Student: How does a binder grip a surface crowded with acidic side chains, with only scattered nonpolar patches? Charged groups give up water reluctantly unless they find partners. My case is a 92-residue minibinder against a CdiI immunity protein domain-containing protein from Nocardiopsis.

Target: MKMDPETLDKSTELADIKRVFETLLHQDWTIEGNTLEEVLENNHGLEGTRDGVRDGARILIESSLTDRRLDDLIFGYWDAGYEPEAEGFDGWREVLREIVRLCDAYDRPRTTRSDIRETPTFAEAMRPDAMTTRP

Starting binder: GLVEELIALFKESLEIAKKVKKVAKKKGLTDEDAKKFRKDMKKISNKIKEKIVEAADKIGLDELLDKLVEKYGPNMPYSKARIKKIVKYAYQ

Predicted complex (target, then binder):
Amino acid sequence: MKMDPETLDKSTELADIKRVFETLLHQDWTIEGNTLEEVLENNHGLEGTRDGVRDGARILIESSLTDRRLDDLIFGYWDAGYEPEAEGFDGWREVLREIVRLCDAYDRPRTTRSDIRETPTFAEAMRPDAMTTRP
Amino acid sequence: GLVEELIALFKESLEIAKKVKKVAKKKGLTDEDAKKFRKDMKKISNKIKEKIVEAADKIGLDELLDKLVEKYGPNMPYSKARIKKIVKYAYQ
């Protein structure tokens, strides 16, 4: 499906991925984390909006938009401050693929492993009063 | 001058971002908070882009880049590539 950047900027289908670029990957994005992965992890793996972000990213990846048109949309309309080449990516499609990969990783059973985390860490177990606070 | 004004805008942008991050950590961002942040950040981003283009027109892109590195330092928040892209987009 071909769509121009001005139309895509208004798309409800892209609203969640747009919000990631506008509110997390903005011009001062490094206060949110040192890497794309850290930024997303520090924001709960995009829980609540993860499906919308992933679907929006896939639409852009699979679109007929040229690299220049993607740049018009993400850098131009959405004012993203994240810079693909500075972060080791070859253009916006590689960044979008990484966002999809991270969303898929967050869906895997890390939360199932977290449910097992009722065992304290080694450091917590070694504190003198850790056991006395369990009535 | 124009370079000093641009540096001040970079600092203003950072303060907006820090304030919103602090709110987000304390109580989370509502949809209304996120909309306000986007509006404020877009406004400052537009002023930064305009000032970059104005400065590049008056002293040249290479001179602008050299002065930003000189006056702000090596940890300038905008890369040279991003500044060049902003100027390029102004001429399309």

Tutor: Both the structures and the outcomes here are computed, not measured, with each effect coming from a comparison of predicted interfaces.

Student: Take the binder mutations S45R and R82L. In helix 2, S45 grazes target Q27 and D79; in helix 4, R82 rests against target F75, G81 and E83.

Tutor: This variant scores far below the start. R45 gains a salt bridge to target D79 and a hydrogen bond to Q27, but L82 keeps only F75. Leucine may suit the polar surroundings of that ring poorly.

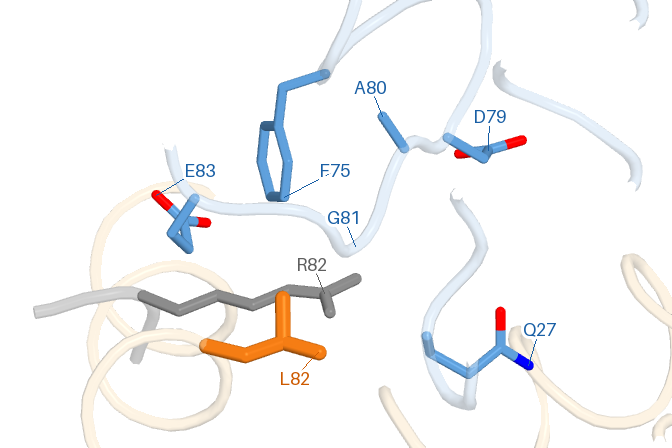
R82L near target F75, G81 and E83, with the old side chain gray, the new one orange and target residues blue. Each close-up shows one of several predicted models, with close polar atoms joined by dashes; the description keeps to bonds found in a majority of the models.

Student: What about L14F, A34S, K42E and I44V? L14 lies against target D28, A34 brushes R19 and T23, K42 hydrogen-bonds to the Y77 backbone beside D79, and I44 skims Q27.

Tutor: It is much less likely to bind, by the model, and has no reliable pose. Glutamate near target D79 could be repelled, though no mutation is isolated.

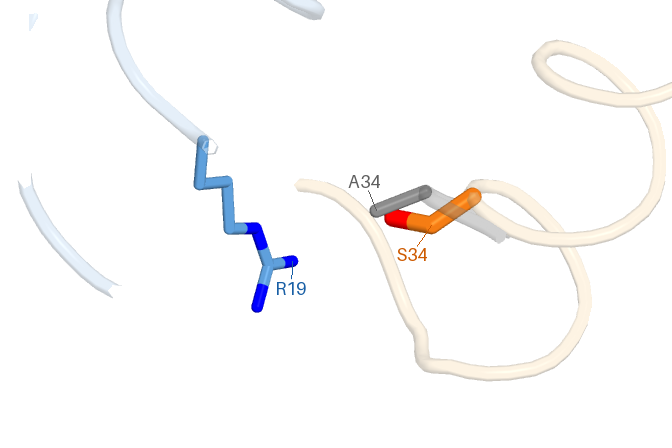
A34S beside target R19.

Student: And S45L with K85R? S45 has little contact, while K85 forms a salt bridge with target D71 and leans on F75.

Tutor: The pair is predicted to weaken binding sharply. The binder's placement becomes uncertain, leaving no contacts to explain why.

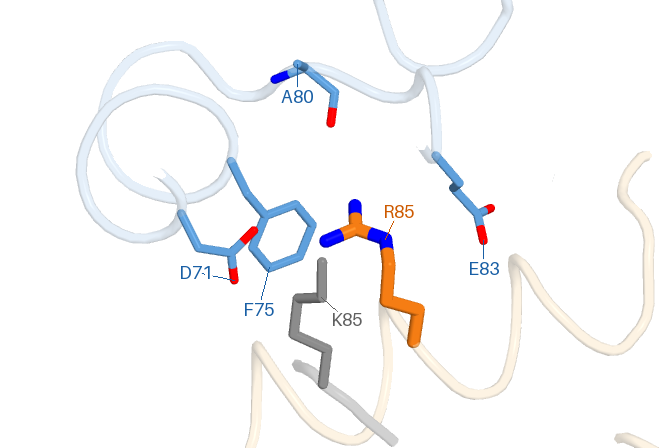
K85R near target D71 and F75.

Student: Suppose S45R comes with S13Q. In helix 1, S13 hydrogen-bonds to target Q27 and D28.

Tutor: That is expected to hurt badly. The binder docks differently, with Q13 holding only target D28 and R45 pairing with that same aspartate. Longer side chains may not fit the original arrangement.

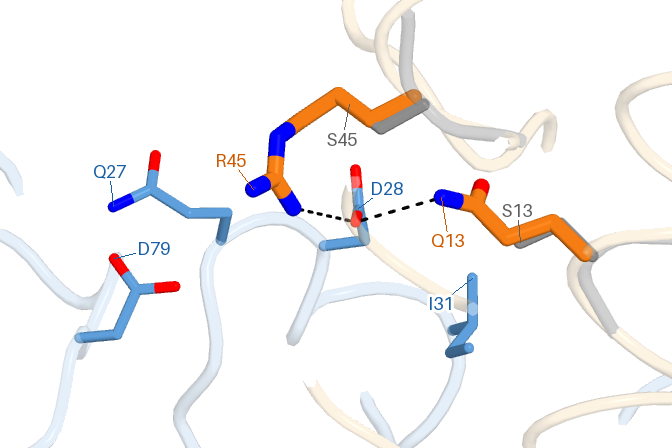
S13Q and S45R among target Q27, D28 and D79.

Student: How about F37H, I44S, R82E and I86L? F37 sits on target T23 and H26, I44 is just within reach of Q27, and R82 and I86 both meet F75.

Tutor: The variant falls far below the start in score, without a dependable pose. Lost nonpolar surface or an acid near target E83 might be responsible.

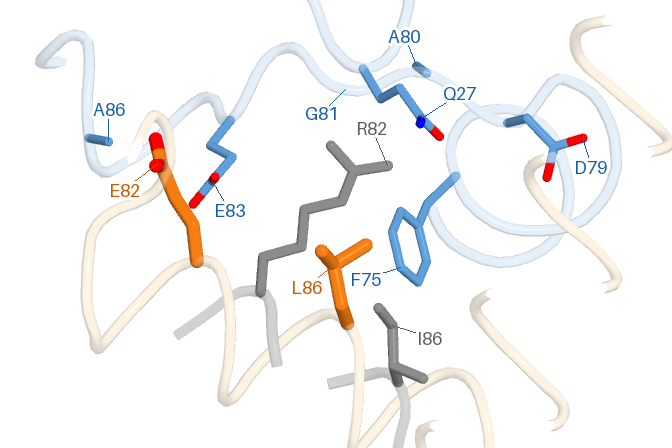
R82E and I86L around target F75 and E83.

Student: What if S45R and K85R go together, replacing the serine near target D79 and the lysine paired with D71?

Tutor: They are predicted to destabilize the complex greatly. Both arginines form salt bridges with those aspartates, but binder A17 leaves target D28 and binder Q92 loses R68. Pairing charges is evidently not enough.

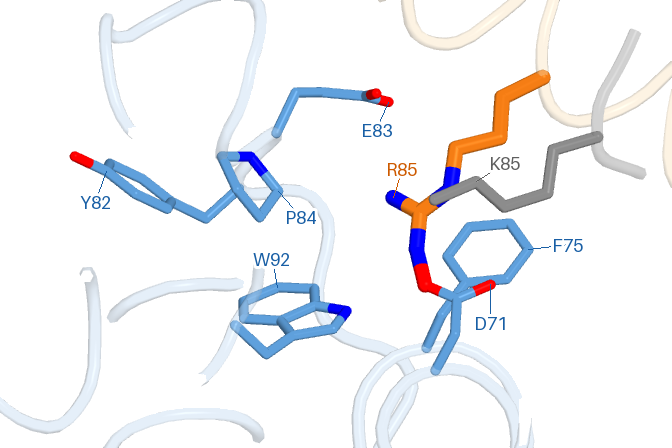
K85R with target D71 and F75.

Student: Consider A34F and K85M. A34 hardly reaches target R19 and T23, and K85 touches D71 and F75.

Tutor: This scores above the start and becomes the working design. The pose shifts, F34 packs against target R19 and T23, and M85 keeps F75 without the salt bridge. Binder loop residues P77 and Y78 gain packing on target Q27 and F75, respectively. The new ring plausibly fills space that alanine leaves empty, though the credit is shared.

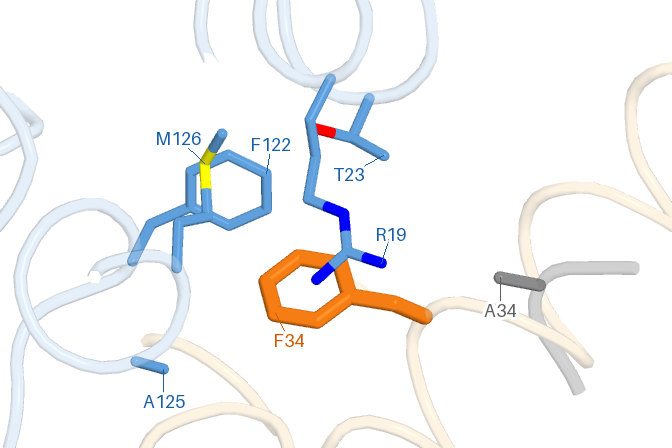
A34F next to target R19 and T23.

Student: From there, what do A24G and K49D do? A24 has no lasting contact; K49 touches target F75 and pairs with D79.

Tutor: They make the design far less likely to bind, by the model, and no convincing pose emerges. Aspartate probably repels target D79, and glycine may loosen helix 1.

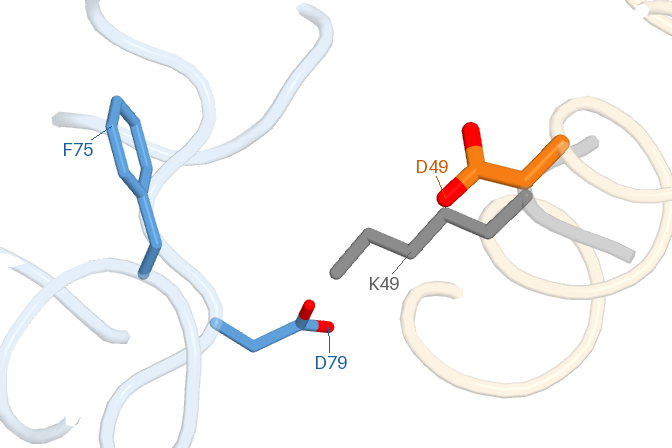
K49D near target F75 and D79.

Student: And K42Y with Y78R? K42 now only skims target G76, Y77 and D79, while Y78 lies against Q27 and F75.

Tutor: Binding is predicted to weaken greatly. Y42 hydrogen-bonds to target E22 and R78 pairs with D79, but binder positions 49, 78 and 86 all lose F75. The new polar contacts may not repay uncovering that ring.

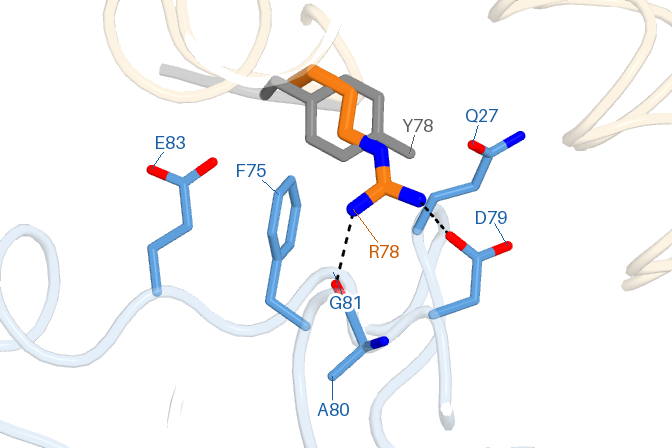
Y78R among target Q27, F75 and D79.

Student: What of A17L and S79L? A17 lightly touches target H26, D28 and I31; binder S79 hydrogen-bonds to target E83.

Tutor: Expect these to hurt severely, with no trustworthy pose. Leucine lacks serine's hydroxyl for bonding and might crowd position 17.

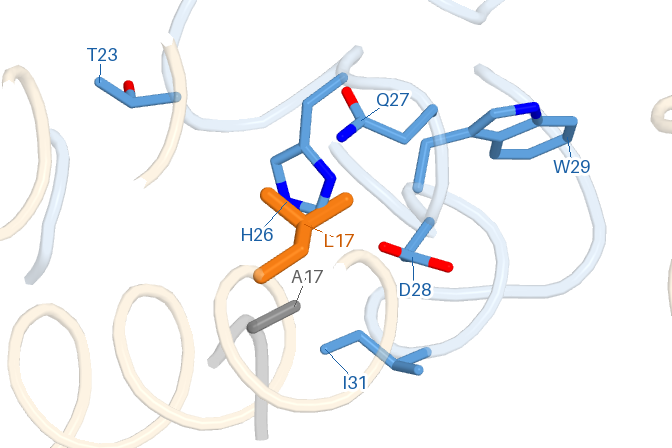
A17L near target H26, D28 and I31.

Student: Take S13P and Q92D. S13 bonds to target Q27 and D28, and the terminal Q92 grazes R68.

Tutor: The variant scores well below the working design, and the model cannot place it confidently. Proline removes the hydroxyl and probably disturbs helix 1.

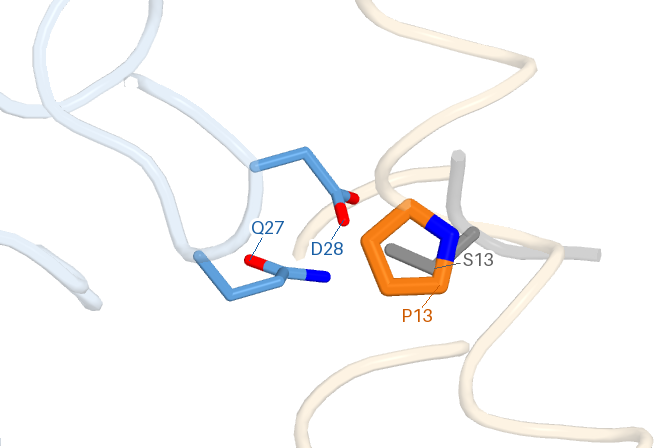
S13P beside target Q27 and D28.

Student: How do K18Q and F37W fare? K18 brushes target I31, and F37 rests on T23 and H26.

Tutor: A large destabilization of the complex is predicted, with the docking unresolved. Tryptophan could be too bulky, but that is conjecture.

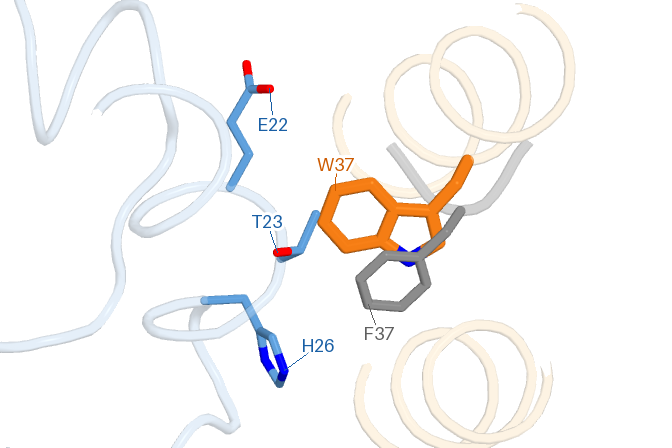
F37W near target T23 and H26.

Student: Then L14K and M41L? L14 lies against target D28, bonding to it through its own backbone, and M41 meets H26 and Q27.

Tutor: These are predicted to strengthen binding, and both enter the working design. K14 pairs with target D28 and packs on I31, while L41 covers T23 and H26. The pose shifts, bringing binder A17 to target I31 and binder V20 and K21 to E32, as binder F37 loses its packing. Lysine seems a more natural neighbour for aspartate, though neither mutation is tested alone.

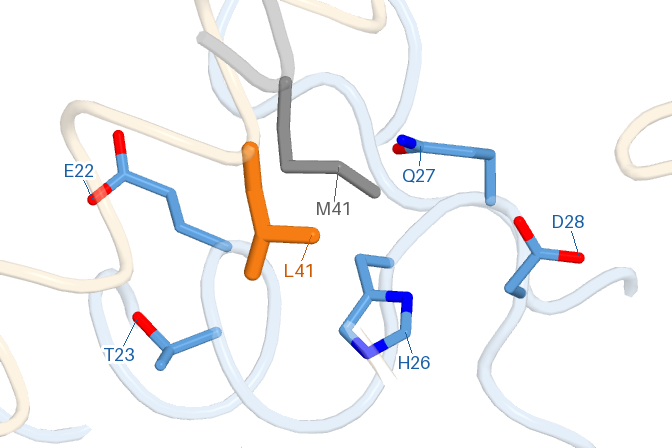
M41L with target T23, H26 and Q27.

Student: What about L29N and S45H? The loop residue L29 touches target L24 and bonds through its backbone to N43. S45 now hydrogen-bonds to target D79.

Tutor: The score drops far below the working design's. N29 has no steady partner, H45 turns to target H26, Q27 and D28, and binder K14 loses its salt bridge in a shifted pose. Position 45 may favor a small residue, although every larger one comes with another mutation.

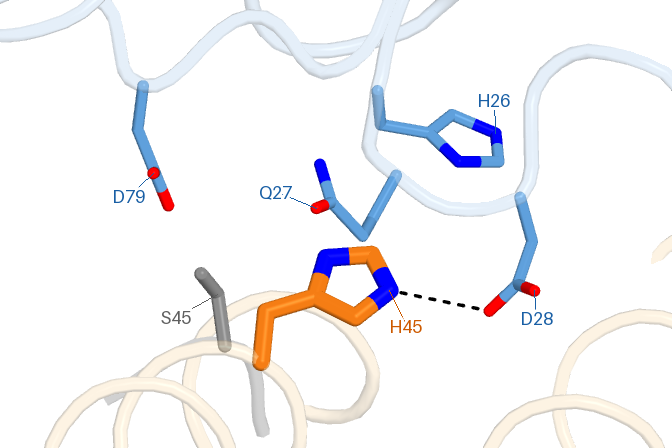
S45H among target H26, Q27, D28 and D79.

Student: And A81S with R82N? A81 has no stable contact, while R82 pairs with target D71 and rests on F75 and E83.

Tutor: The score is about level, so the working design stays. N82 keeps target F75 and E83 and hydrogen-bonds to Q27 and the G81 backbone; S81 just reaches E83. Losses may offset this, including the salt bridges from binder positions 14 and 82.

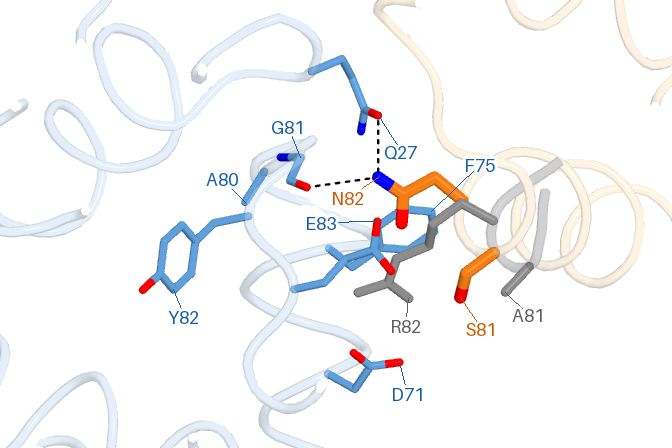
R82N and A81S near target Q27, F75, G81 and E83.

Student: Suppose A81S and R82N are joined by L41F and M85K. L41 sits on target T23 and H26, and M85 on F75.

Tutor: This variant is more likely to bind, by the model, and all four mutations carry forward. F41 covers the same patch, S81 hydrogen-bonds to target E83, and N82 bonds to Q27 and G81. The restored K85 pairs with target D71, which binder Y89 also bonds to, though binder S13 loses its hydrogen bonds. Since A81S and R82N are neutral as a pair, the gain seems to need L41F, M85K or both. Lysine may take over the charge pairing that R82 gives up.

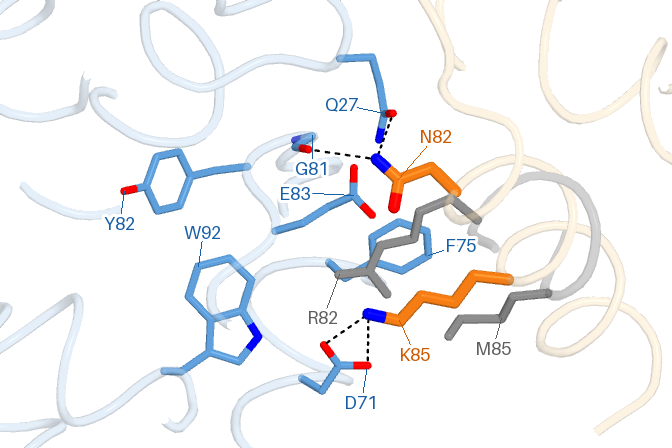
R82N and M85K around target Q27, D71 and F75.

Student: What happens with F41R and Q92N? F41 packs on target T23 and H26, and Q92 hydrogen-bonds to R68.

Tutor: They are expected to hurt, so neither is kept. R41 holds target H26 and bonds to the E22 backbone but leaves T23, while N92 scarcely reaches R68. Reduced packing and a shorter amide could both contribute.

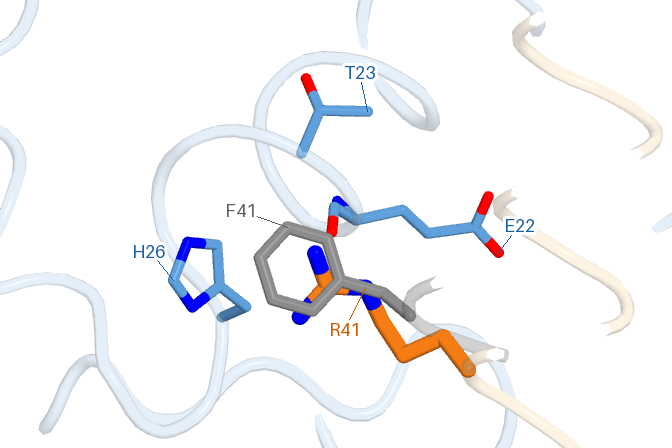
F41R beside target E22, T23 and H26.

Student: Which design comes out best overall?

Tutor: The one carrying L14K, A34F, M41F, A81S and R82N. It scores far above the start, with a confidently predicted interface.

Its sequence is: GLVEELIALFKESKEIAKKVKKVAKKKGLTDEDFKKFRKDFKKISNKIKEKIVEAADKIGLDELLDKLVEKYGPNMPYSKSNIKKIVKYAYQ

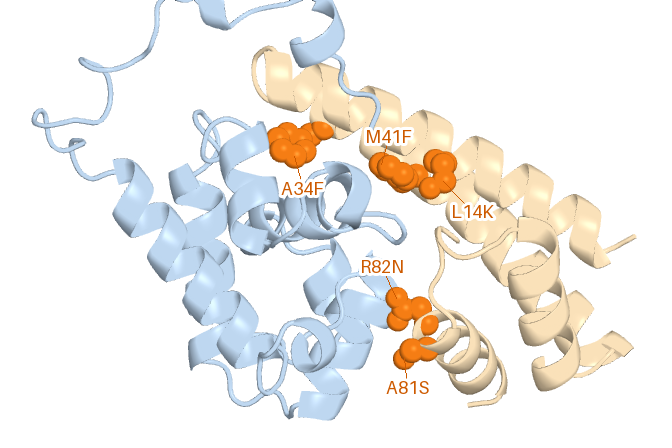
The whole final complex, with the target pale blue, the binder pale orange and side chains that differ from the start as orange spheres.

Student: So what does this target want from a binder?

Tutor: The predictions favor two packed patches edged with polar partners. Binder F34, F37 and F41 gather around target T23, with F34 extending to R19 and L24 and F41 to H26. Binder N82, K85, I86 and Y89 cover target F75.

For the acids, they favor positive side chains: binder K14 at target D28, R38 at E22, K42 and K49 at D79, and K85 at D71, although methionine is tolerated at 85. Compact hydrogen-bonding groups suit the gaps, with binder S45 at target D79, S79 and S81 at E83, and N82 at Q27.

They disfavor acids facing acids, bulk at 45, proline or glycine in helix 1, and uncovering target F75 to gain a salt bridge. Because the mutations come in groups, each single-position preference remains an inference.